Designing a minibinder against EACC1

The target is effector-associated constant component EACC1, from an unclassified Streptomyces, possibly a single domain of the protein: MRVTLQIDGDSTEGDVRSLFEWLLLDRTIRREVRVEMTSSSLPLPGQQGAPLDLVSLVLGSGISAGSLGVSIASWRATRPQKPTITVERADGSKVTITGATRDEAQHLIEQLLEE

The starting binder has 94 residues: DEEEDADDFLDRLLDLARSAENDRLRLFYFAFLQAFVRAEFDDELDDDELVREFARFQNALAKNPDAFAAFVRRNGGNPDFDELINFIDEVENQ

Modelled complex:
């Protein structure tokens, strides 16, 4: 299952790198989830890469929606300015998390990933 | 001991990225991290090759820090793995 997180905040690239690092620090997650940083836009002329605003996840069978939901919600709670994140499944189902508490964000993400 | 498994190497890269002296060096560590993650899920590049390329990067960085600074200025965006290899080759060829 592929899931994308679009991150929108004051320091989007910093938040993207922070989430990437956070997920990889958990050996269980990094073994079962292919975590990638990417961009929704094309590189500018003369640049090698575009600004990062997406985290792409390909979920393996060994990861639970609950575990991933807890991890992402916990990461967001650590940010000095909590970014708006839009979590989207490949089928187009999505949830946007703007003002949610950690527990609310966790449940929304878990429900999205479980269906 | 020189032998290092994938989890130990990823942990070391994560530590280096978190403690990097400047943002430009941190971007390069993230490029290695992303390449290694892709290799764990893709058969096209193996972990031993990435470990060797990282050692080459560290040697190139130590050999010519001015070349690294020039390379980063020339590449104003987020570097990808091919650009890291080009940097290493450039420094090793002088």
């Amino acid at each position: 299952m592929r899931v994308t997180l679009q991150i929108d905040g004051d320091s989007t690239e910093g938040d993207v790198r922070s989430l990437f690092e956070w997920l990889l620090l958990d050996r269980t997650i990094r073994r079962e989830v292919r975590v990638e940083m990417t961009s929704s836009s094309l590189p500018l002329p003369g640049q090698q890469g575009a600004p990062l605003d997406l985290v792409s996840l390909v979920l393996g069978s060994g990861i639970s929606a609950g575990s991933l939901g807890v991890s992402i919600a916990s990461w967001r709670a650590t940010r000095p300015q909590k970014p708006t994140i839009t979590v989207e499944r490949a089928d187009g189902s999505k949830v946007t998390i703007t003002g949610a508490t950690r527990d609310e964000a966790q449940h929304l993400i878990e429900q999205l990933l479980e269906e | 001991d020189e032998e290092e498994d994938a989890d130990d190497f990823l942990d070391r890269l994560l530590d280096l990225a978190r403690s990097a002296e400047n943002d430009r060096l941190r971007l390069f560590y993230f490029a290695f991290l992303q390449a290694f993650v892709r290799a764990e899920f893709d058969d096209e590049l193996d972990d031993d090759e990435l470990v060797r390329e990282f050692a080459r990067f560290q040697n190139a960085l130590a050999k010519n820090p001015d070349a690294f600074a020039a390379f980063v200025r020339r590449n104003g965006g987020n570097p990808d793995f091919d650009e890291l290899i080009n940097f290493i080759d450039e420094v090793e060829n002088q």

The site combines a helical face (target E13 to E32), a strand (target V33 to M37) and a loop (target Q47 to L52). It mixes greasy side chains, such as target F20, L24 and L25, with charged ones. On the binder's first helix, D7, D8 and D11 pair with a cluster of arginines, target R27, R30 and R31. The second helix lies across the helical face and reaches the strand.

Every structure and every effect on binding here is computed, and none is measured. Each step mutates the parent sequence, meaning the best design so far, and is compared with it. Mutations always belong to the binder, and target residues are labelled as such.

We begin with R38V + F41H + E83V, whose predicted effect on binding is positive. On the second helix, R38 forms a salt bridge with target E36 but also sits near the like charge of target R34. Valine gives up both the attraction and the repulsion and simply rests against target E36. H41 keeps the phenylalanine's contacts with target V33 and R34 and adds hydrogen bonds to the backbone of target R30 and V33. A ring with polar nitrogens plausibly suits this exposed backbone. V83, on the fifth helix, settles against target Q48, which glutamate only grazes. The credit cannot be divided, and all three mutations enter the parent sequence.

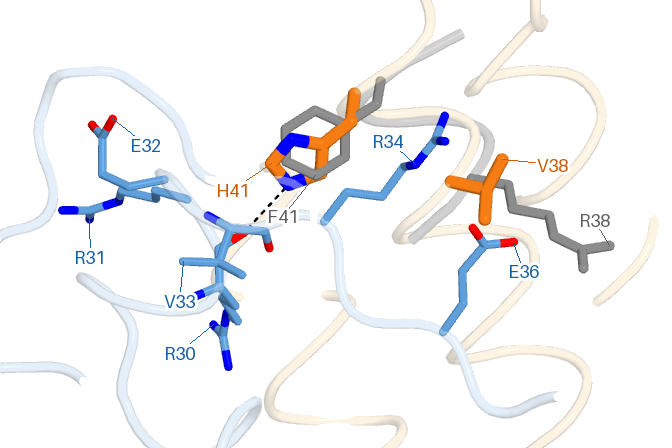
F41H and R38V beside target R30 to R34 and E36, with old side chains gray, new ones orange and target residues blue. Each close-up shows one of several predicted models, with close polar atoms joined by dashes; only those that persist from model to model count as bonds in the text.

Next is D11E + Q34L + N78S, which, the way I see it, is a large predicted loss. The variant has no reliable placement on the target, so we can only reason from the parent. There, D11 pairs with target R27 and R30, Q34 hydrogen bonds to the backbone of target M37, and loop residue N78 hydrogen bonds to target E13, R17 and A50. Glutamate keeps the charge but changes its reach, leucine has no side-chain group for hydrogen bonding, and serine is shorter than asparagine. Any of these could matter.

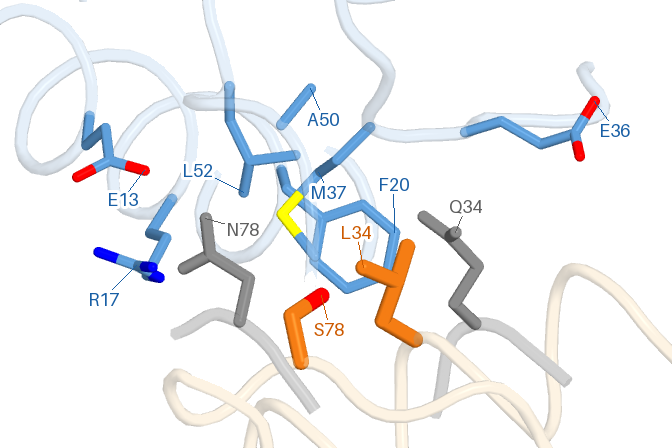
N78S and Q34L, laid onto the parent's pose, near target E13, R17, F20, E36, M37, A50 and L52.

R18M + L33Q + N78Q, within the binding region, is predicted to disfavor binding strongly. Again the model finds no convincing complex. R18 only brushes target E21 and L25 in the parent, whereas L33 lies against target F20 and L24. Putting a polar amide on that greasy patch is a likely cost, though lengthening N78 could also upset its hydrogen bonds.

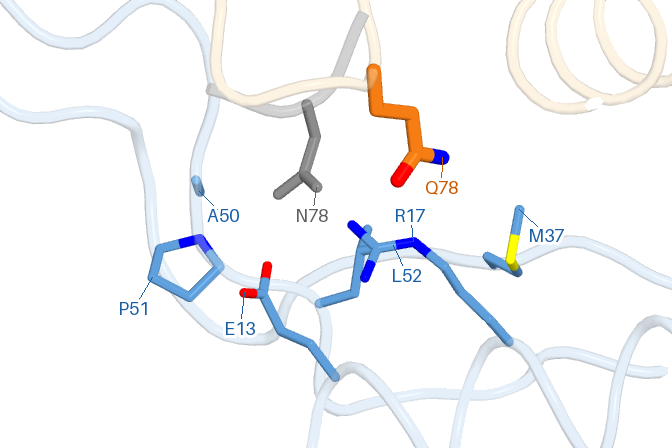
N78Q, laid onto the parent's pose, near target E13, R17, M37 and A50 to L52.

With R18Y + V38D + H41D, the binder is expected to bind far less readily. Its position on the target becomes uncertain. In the parent's arrangement, D38 would put a negative charge next to target E36, and D41 could not donate hydrogen bonds to backbone carbonyls as histidine can. Both are reasonable suspects, and the part played by the bulky Y18 is unknown.

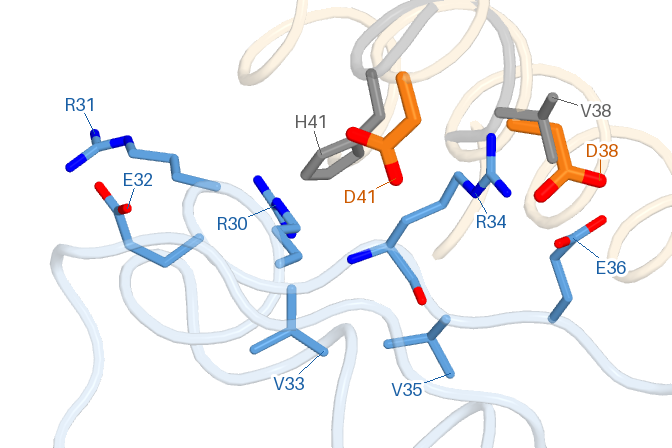
H41D and V38D, laid onto the parent's pose, beside target R30 to E36.

The computed effect of L27Y + F30H on binding is strongly positive. Both positions are on the second helix. F30 lies against target R17, F20 and E21, so two of its neighbors are charged. Histidine keeps those contacts, touches target M37, and hydrogen bonds to target R17 and E21. Y27 makes less contact with target R17 than leucine does, which points to H30 as the likelier contributor, though neither is tested alone. Elsewhere, binder D42 gains a salt bridge with target R34, while N78 loses its hydrogen bonds to target E13 and R17. Both mutations join the parent sequence.

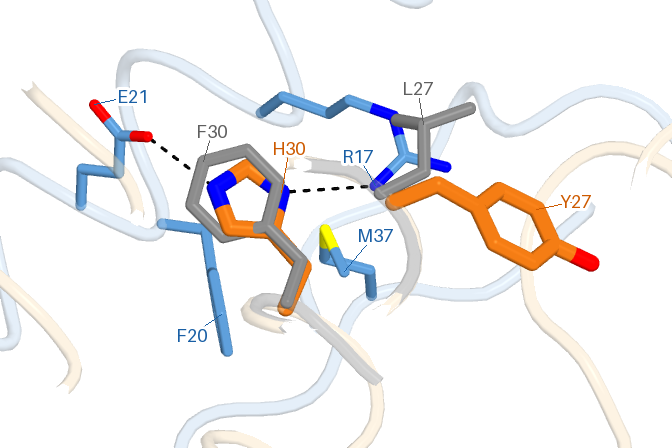
F30H and L27Y with target R17, F20, E21 and M37.

H30Y + A31R is, as I read the prediction, a loss for binding. Tyrosine still hydrogen bonds to target E21, but no longer to target R17, and it loses contact with target M37. R31, replacing an alanine with no lasting contact, only skims target M37 and L52. Binder R18 gains a salt bridge with target E21, but the bridges from R26 to target E21 and from D42 to target R34 disappear. The longer ring may fit poorly between the charged neighbors.

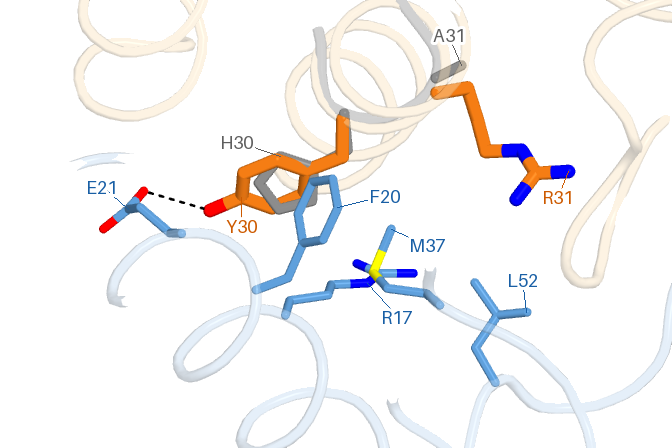
H30Y and A31R with target R17, F20, E21, M37 and L52.

Y27D + A31R + A62L is predicted to disfavor binding to the target. Positions 31 and 62 make no lasting contact before or after. D27 forms a salt bridge with target R17, but also approaches the negative target E13. Binder R26 loses its pairing with target E21 and ends up near the positive target R17, while the backbone hydrogen bonds from R74 to target Q48 and from G77 to target R17 vanish. A new salt bridge has to be weighed against everything that shifts around it.

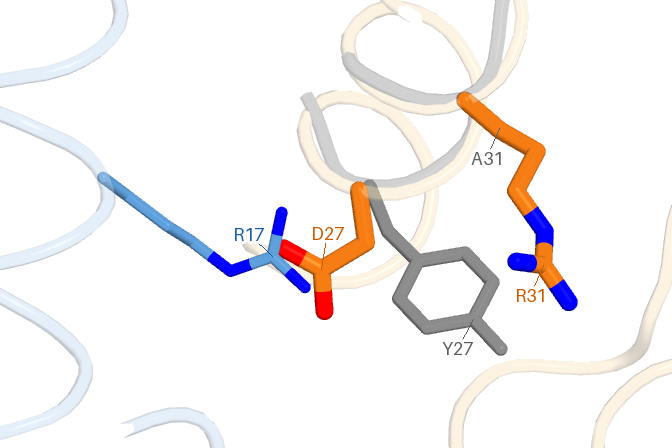
Y27D and A31R with target R17.

Given Y27D + F57L, the modelled binder binds far less readily. D27 again pairs with target R17 close to target E13, and the same R26, R74 and G77 interactions go. The repetition suggests that aspartate causes this rearrangement. Position 57, on the third helix, stays off the target, so the contacts do not explain the larger drop. A smaller side chain there might loosen the binder's own fold.

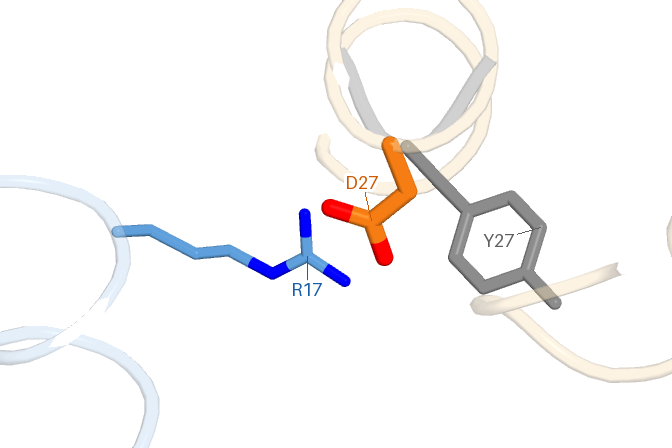
Y27D with target R17.

The predicted effect of H30Y + Q34S + R74A on binding is strongly negative. Y30 keeps the ring's close contacts this time but again lacks the hydrogen bond to target R17. Glutamine at 34 reaches target F20, E36 and the backbone of M37, whereas the short serine only grazes target F20. On the fourth helix, A74 loses the backbone hydrogen bond to target Q48, a reminder that changing a side chain may move the main chain. The R26 and D42 salt bridges also go.

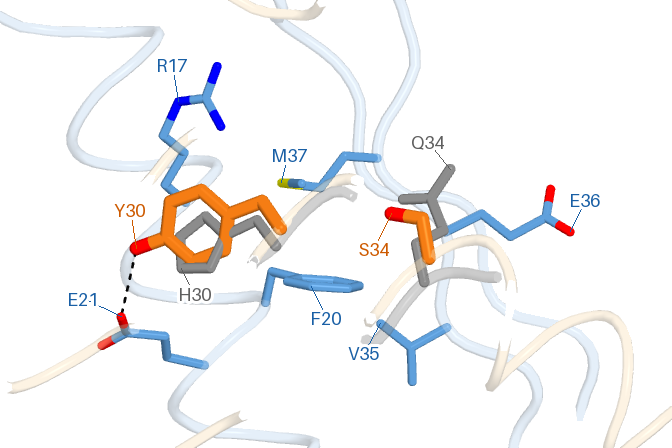
H30Y and Q34S with target R17, F20, E21 and V35 to M37.

To my eye, L14S + R18M + G77L is a large computed loss, and it yields no trustworthy docked structure. In the parent, L14 on the first helix nestles against target E21, L24 and L25, and R18 leans on target L25. Serine would leave much of that greasy surface uncovered. Loop residue G77 hydrogen bonds through its backbone to target R17, and leucine may not tolerate the same backbone shape.

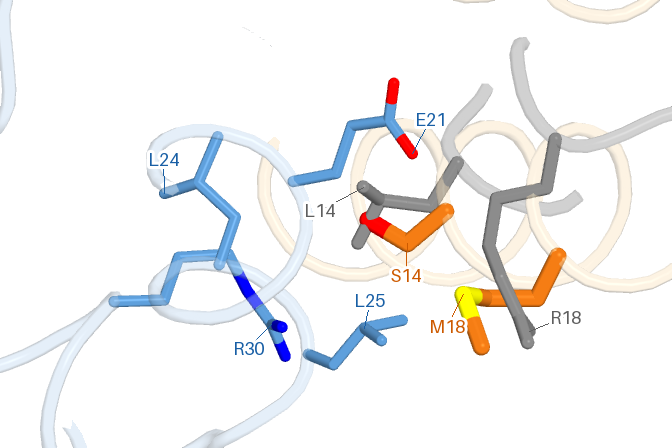
L14S and R18M with target E21, L24, L25 and R30.

L14H + Q34T, within the binding region, is expected to disfavor binding strongly. No dependable arrangement emerges. Histidine would bring a polar ring up to target L24 and L25, and threonine is probably too short to reach the backbone of target M37 as glutamine does. A residue that suits one part of an interface need not suit another.

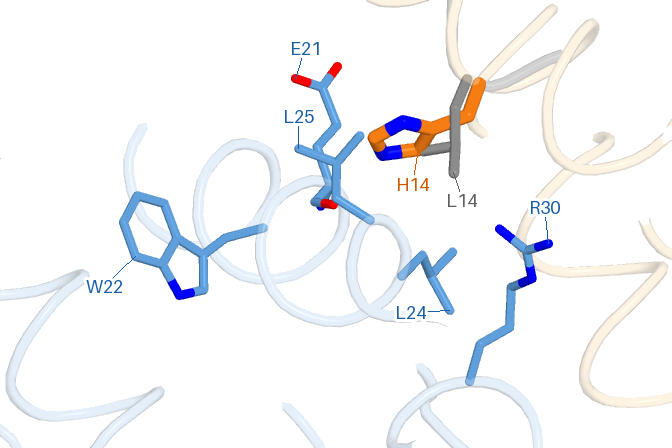
L14H, laid onto the parent's pose, near target E21, W22, L24, L25 and R30.

Carrying A6D + H30Y, the binder is predicted to bind far less readily. Position 6 has no lasting target contact as either residue, so this comes close to a test of tyrosine alone, although D6 could affect the already acidic first helix. Y30 loses the hydrogen bond to target R17 and the contact with target M37. The R26 salt bridge and the R74 and G77 backbone bonds go too.

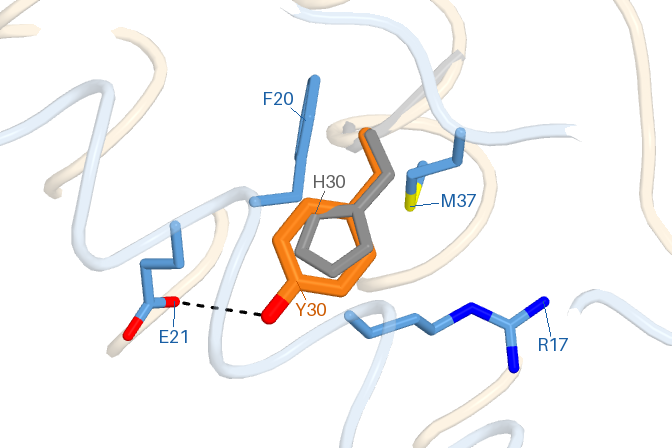
H30Y with target R17, F20, E21 and M37.

The modelled effect of A17V + R73Q on binding is negative. On the first helix, valine presses against target E21, which alanine only brushes, and neighboring R18 loses contact with target L25. On the fourth helix, Q73 gives up arginine's faint touch on target Q47. These small changes do not clearly explain the result.

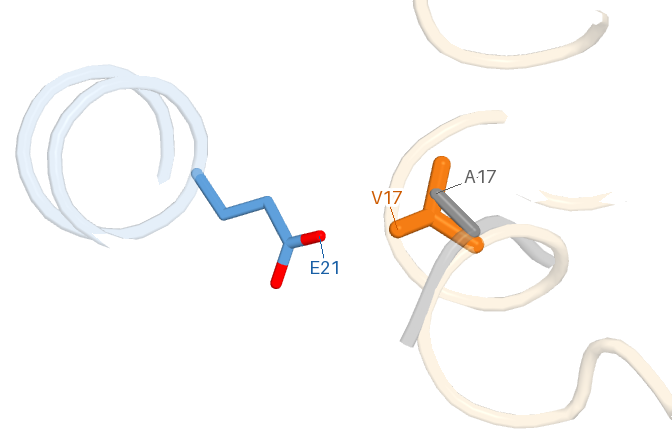
A17V with target E21.

I read R26S + H41S as a large predicted loss for binding. S26 cannot form arginine's salt bridge with target E21 and only grazes target R17. S41 retains contact with target R34 but loses histidine's hold on target E32 and V33, along with its hydrogen bonds to the target backbone. Binder H30 also loses its bond to target R17, and L33 its contact with target L24. Shortening side chains at both ends of the second helix seems to unsettle the residues between them.

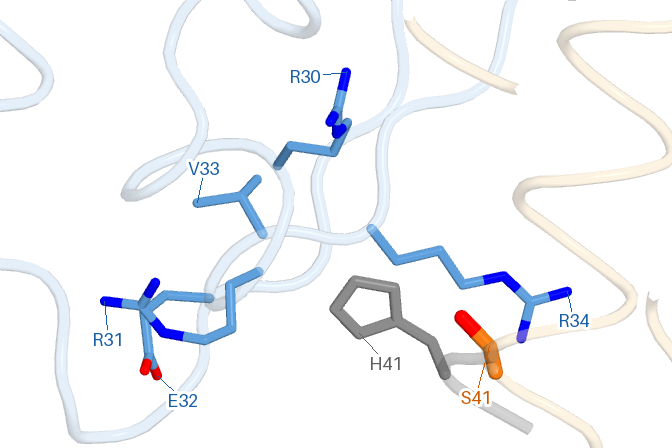
H41S with target R30 to R34.

D11R + L14I + H41Q is computed to disfavor binding strongly, and the complex is too uncertain to read new contacts from. The clearest suspect is R11, a positive charge where aspartate pairs with target R27 and R30. Isoleucine also changes the shape presented to target L24 and L25, and glutamine, though able to hydrogen bond, lacks the flat ring of H41.

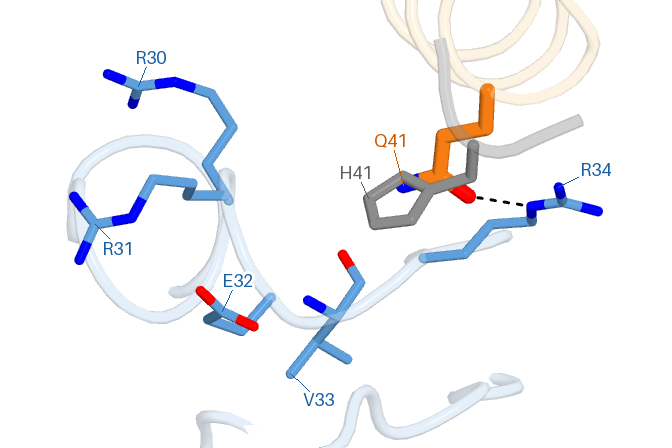
H41Q with target R30 to R34.

With H30Y + V37A + N75R, the binder is expected to bind far less readily. Y30 again hydrogen bonds only to target E21, and it loses contact with target F20 and M37. A37 still touches target L24, with less side chain to offer. R75 loses asparagine's backbone hydrogen bond to target G49, and the R74 and G77 backbone bonds go as well. Every H30Y variant lacks both the ring's bond to target R17 and the R26 salt bridge, which suggests that histidine helps organize this region.

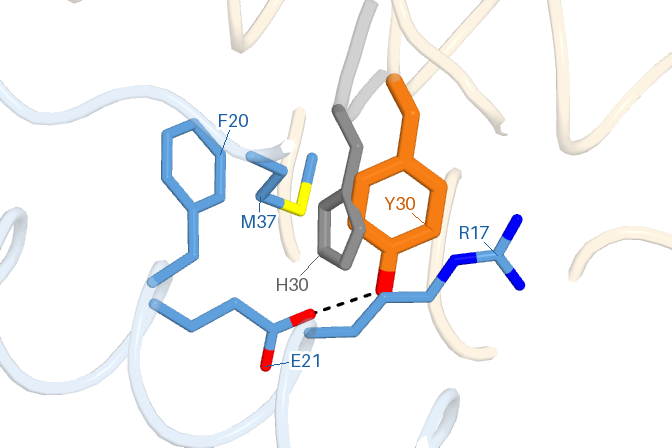
H30Y with target R17, F20, E21 and M37.

The predicted effect of R73S + N75K + G77I on binding is negative. S73 loses a faint contact with target Q47. K75 and I77 merely brush target Q48, in place of backbone hydrogen bonds to target G49 and R17, and R74 loses its backbone bond to target Q48. Y27 gains closer contact with target R17, apparently too little to compensate. This stretch seems to contribute mainly through the position of its main chain.

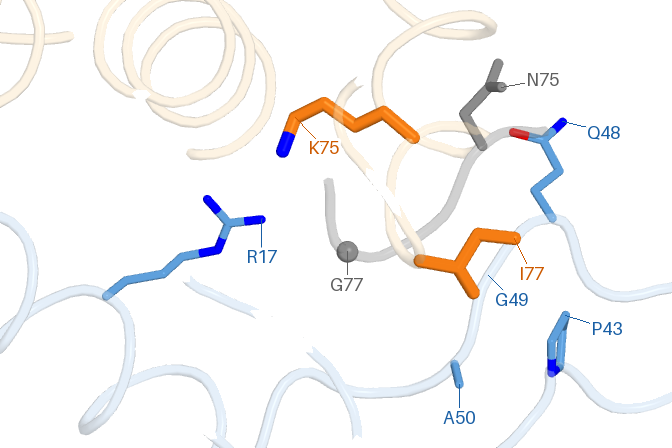
G77I and N75K, with the old binder laid onto the new pose, near target R17, P43 and Q48 to A50.

The best design overall carries L27Y + F30H + R38V + F41H + E83V. It is predicted to bind far better than the start, with a confidently modelled interface: DEEEDADDFLDRLLDLARSAENDRLRYFYHAFLQAFVVAEHDDELDDDELVREFARFQNALAKNPDAFAAFVRRNGGNPDFDVLINFIDEVENQ

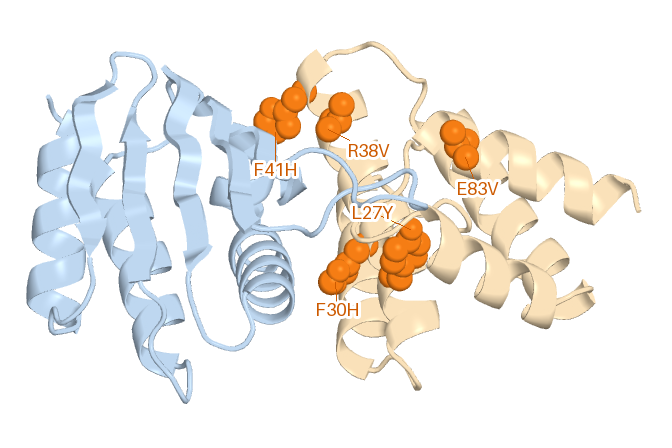
The final complex, with the target pale blue, the binder pale orange and side chains that differ from the start as orange spheres.

What does this target want? The predictions favor histidine at binder positions 30 and 41, where a compact ring can both lie against the surface and hydrogen bond, to target R17 and E21 in one case and to the backbone of target R30 and V33 in the other. They favor acidic residues at 7, 8 and 11 facing the target's arginine cluster, R26 opposite target E21, and D42 opposite target R34. Between the charges, the favored design covers target F20, L24 and L25 with hydrophobic L14, L33 and V37. Q34 reaches the backbone of target M37, a neutral V38 sits between target R34 and E36, and R74, N75 and G77 supply backbone hydrogen bonds.

The predictions argue against tyrosine at 30, aspartate at 27, 38 or 41, a positive charge at 11, polar residues at 14 or 33, short side chains at 26, 34 or 41, and bulk at 77. Since every step changes several residues at once, these preferences are inferences, firmest where a pattern repeats, as it does at positions 27 and 30.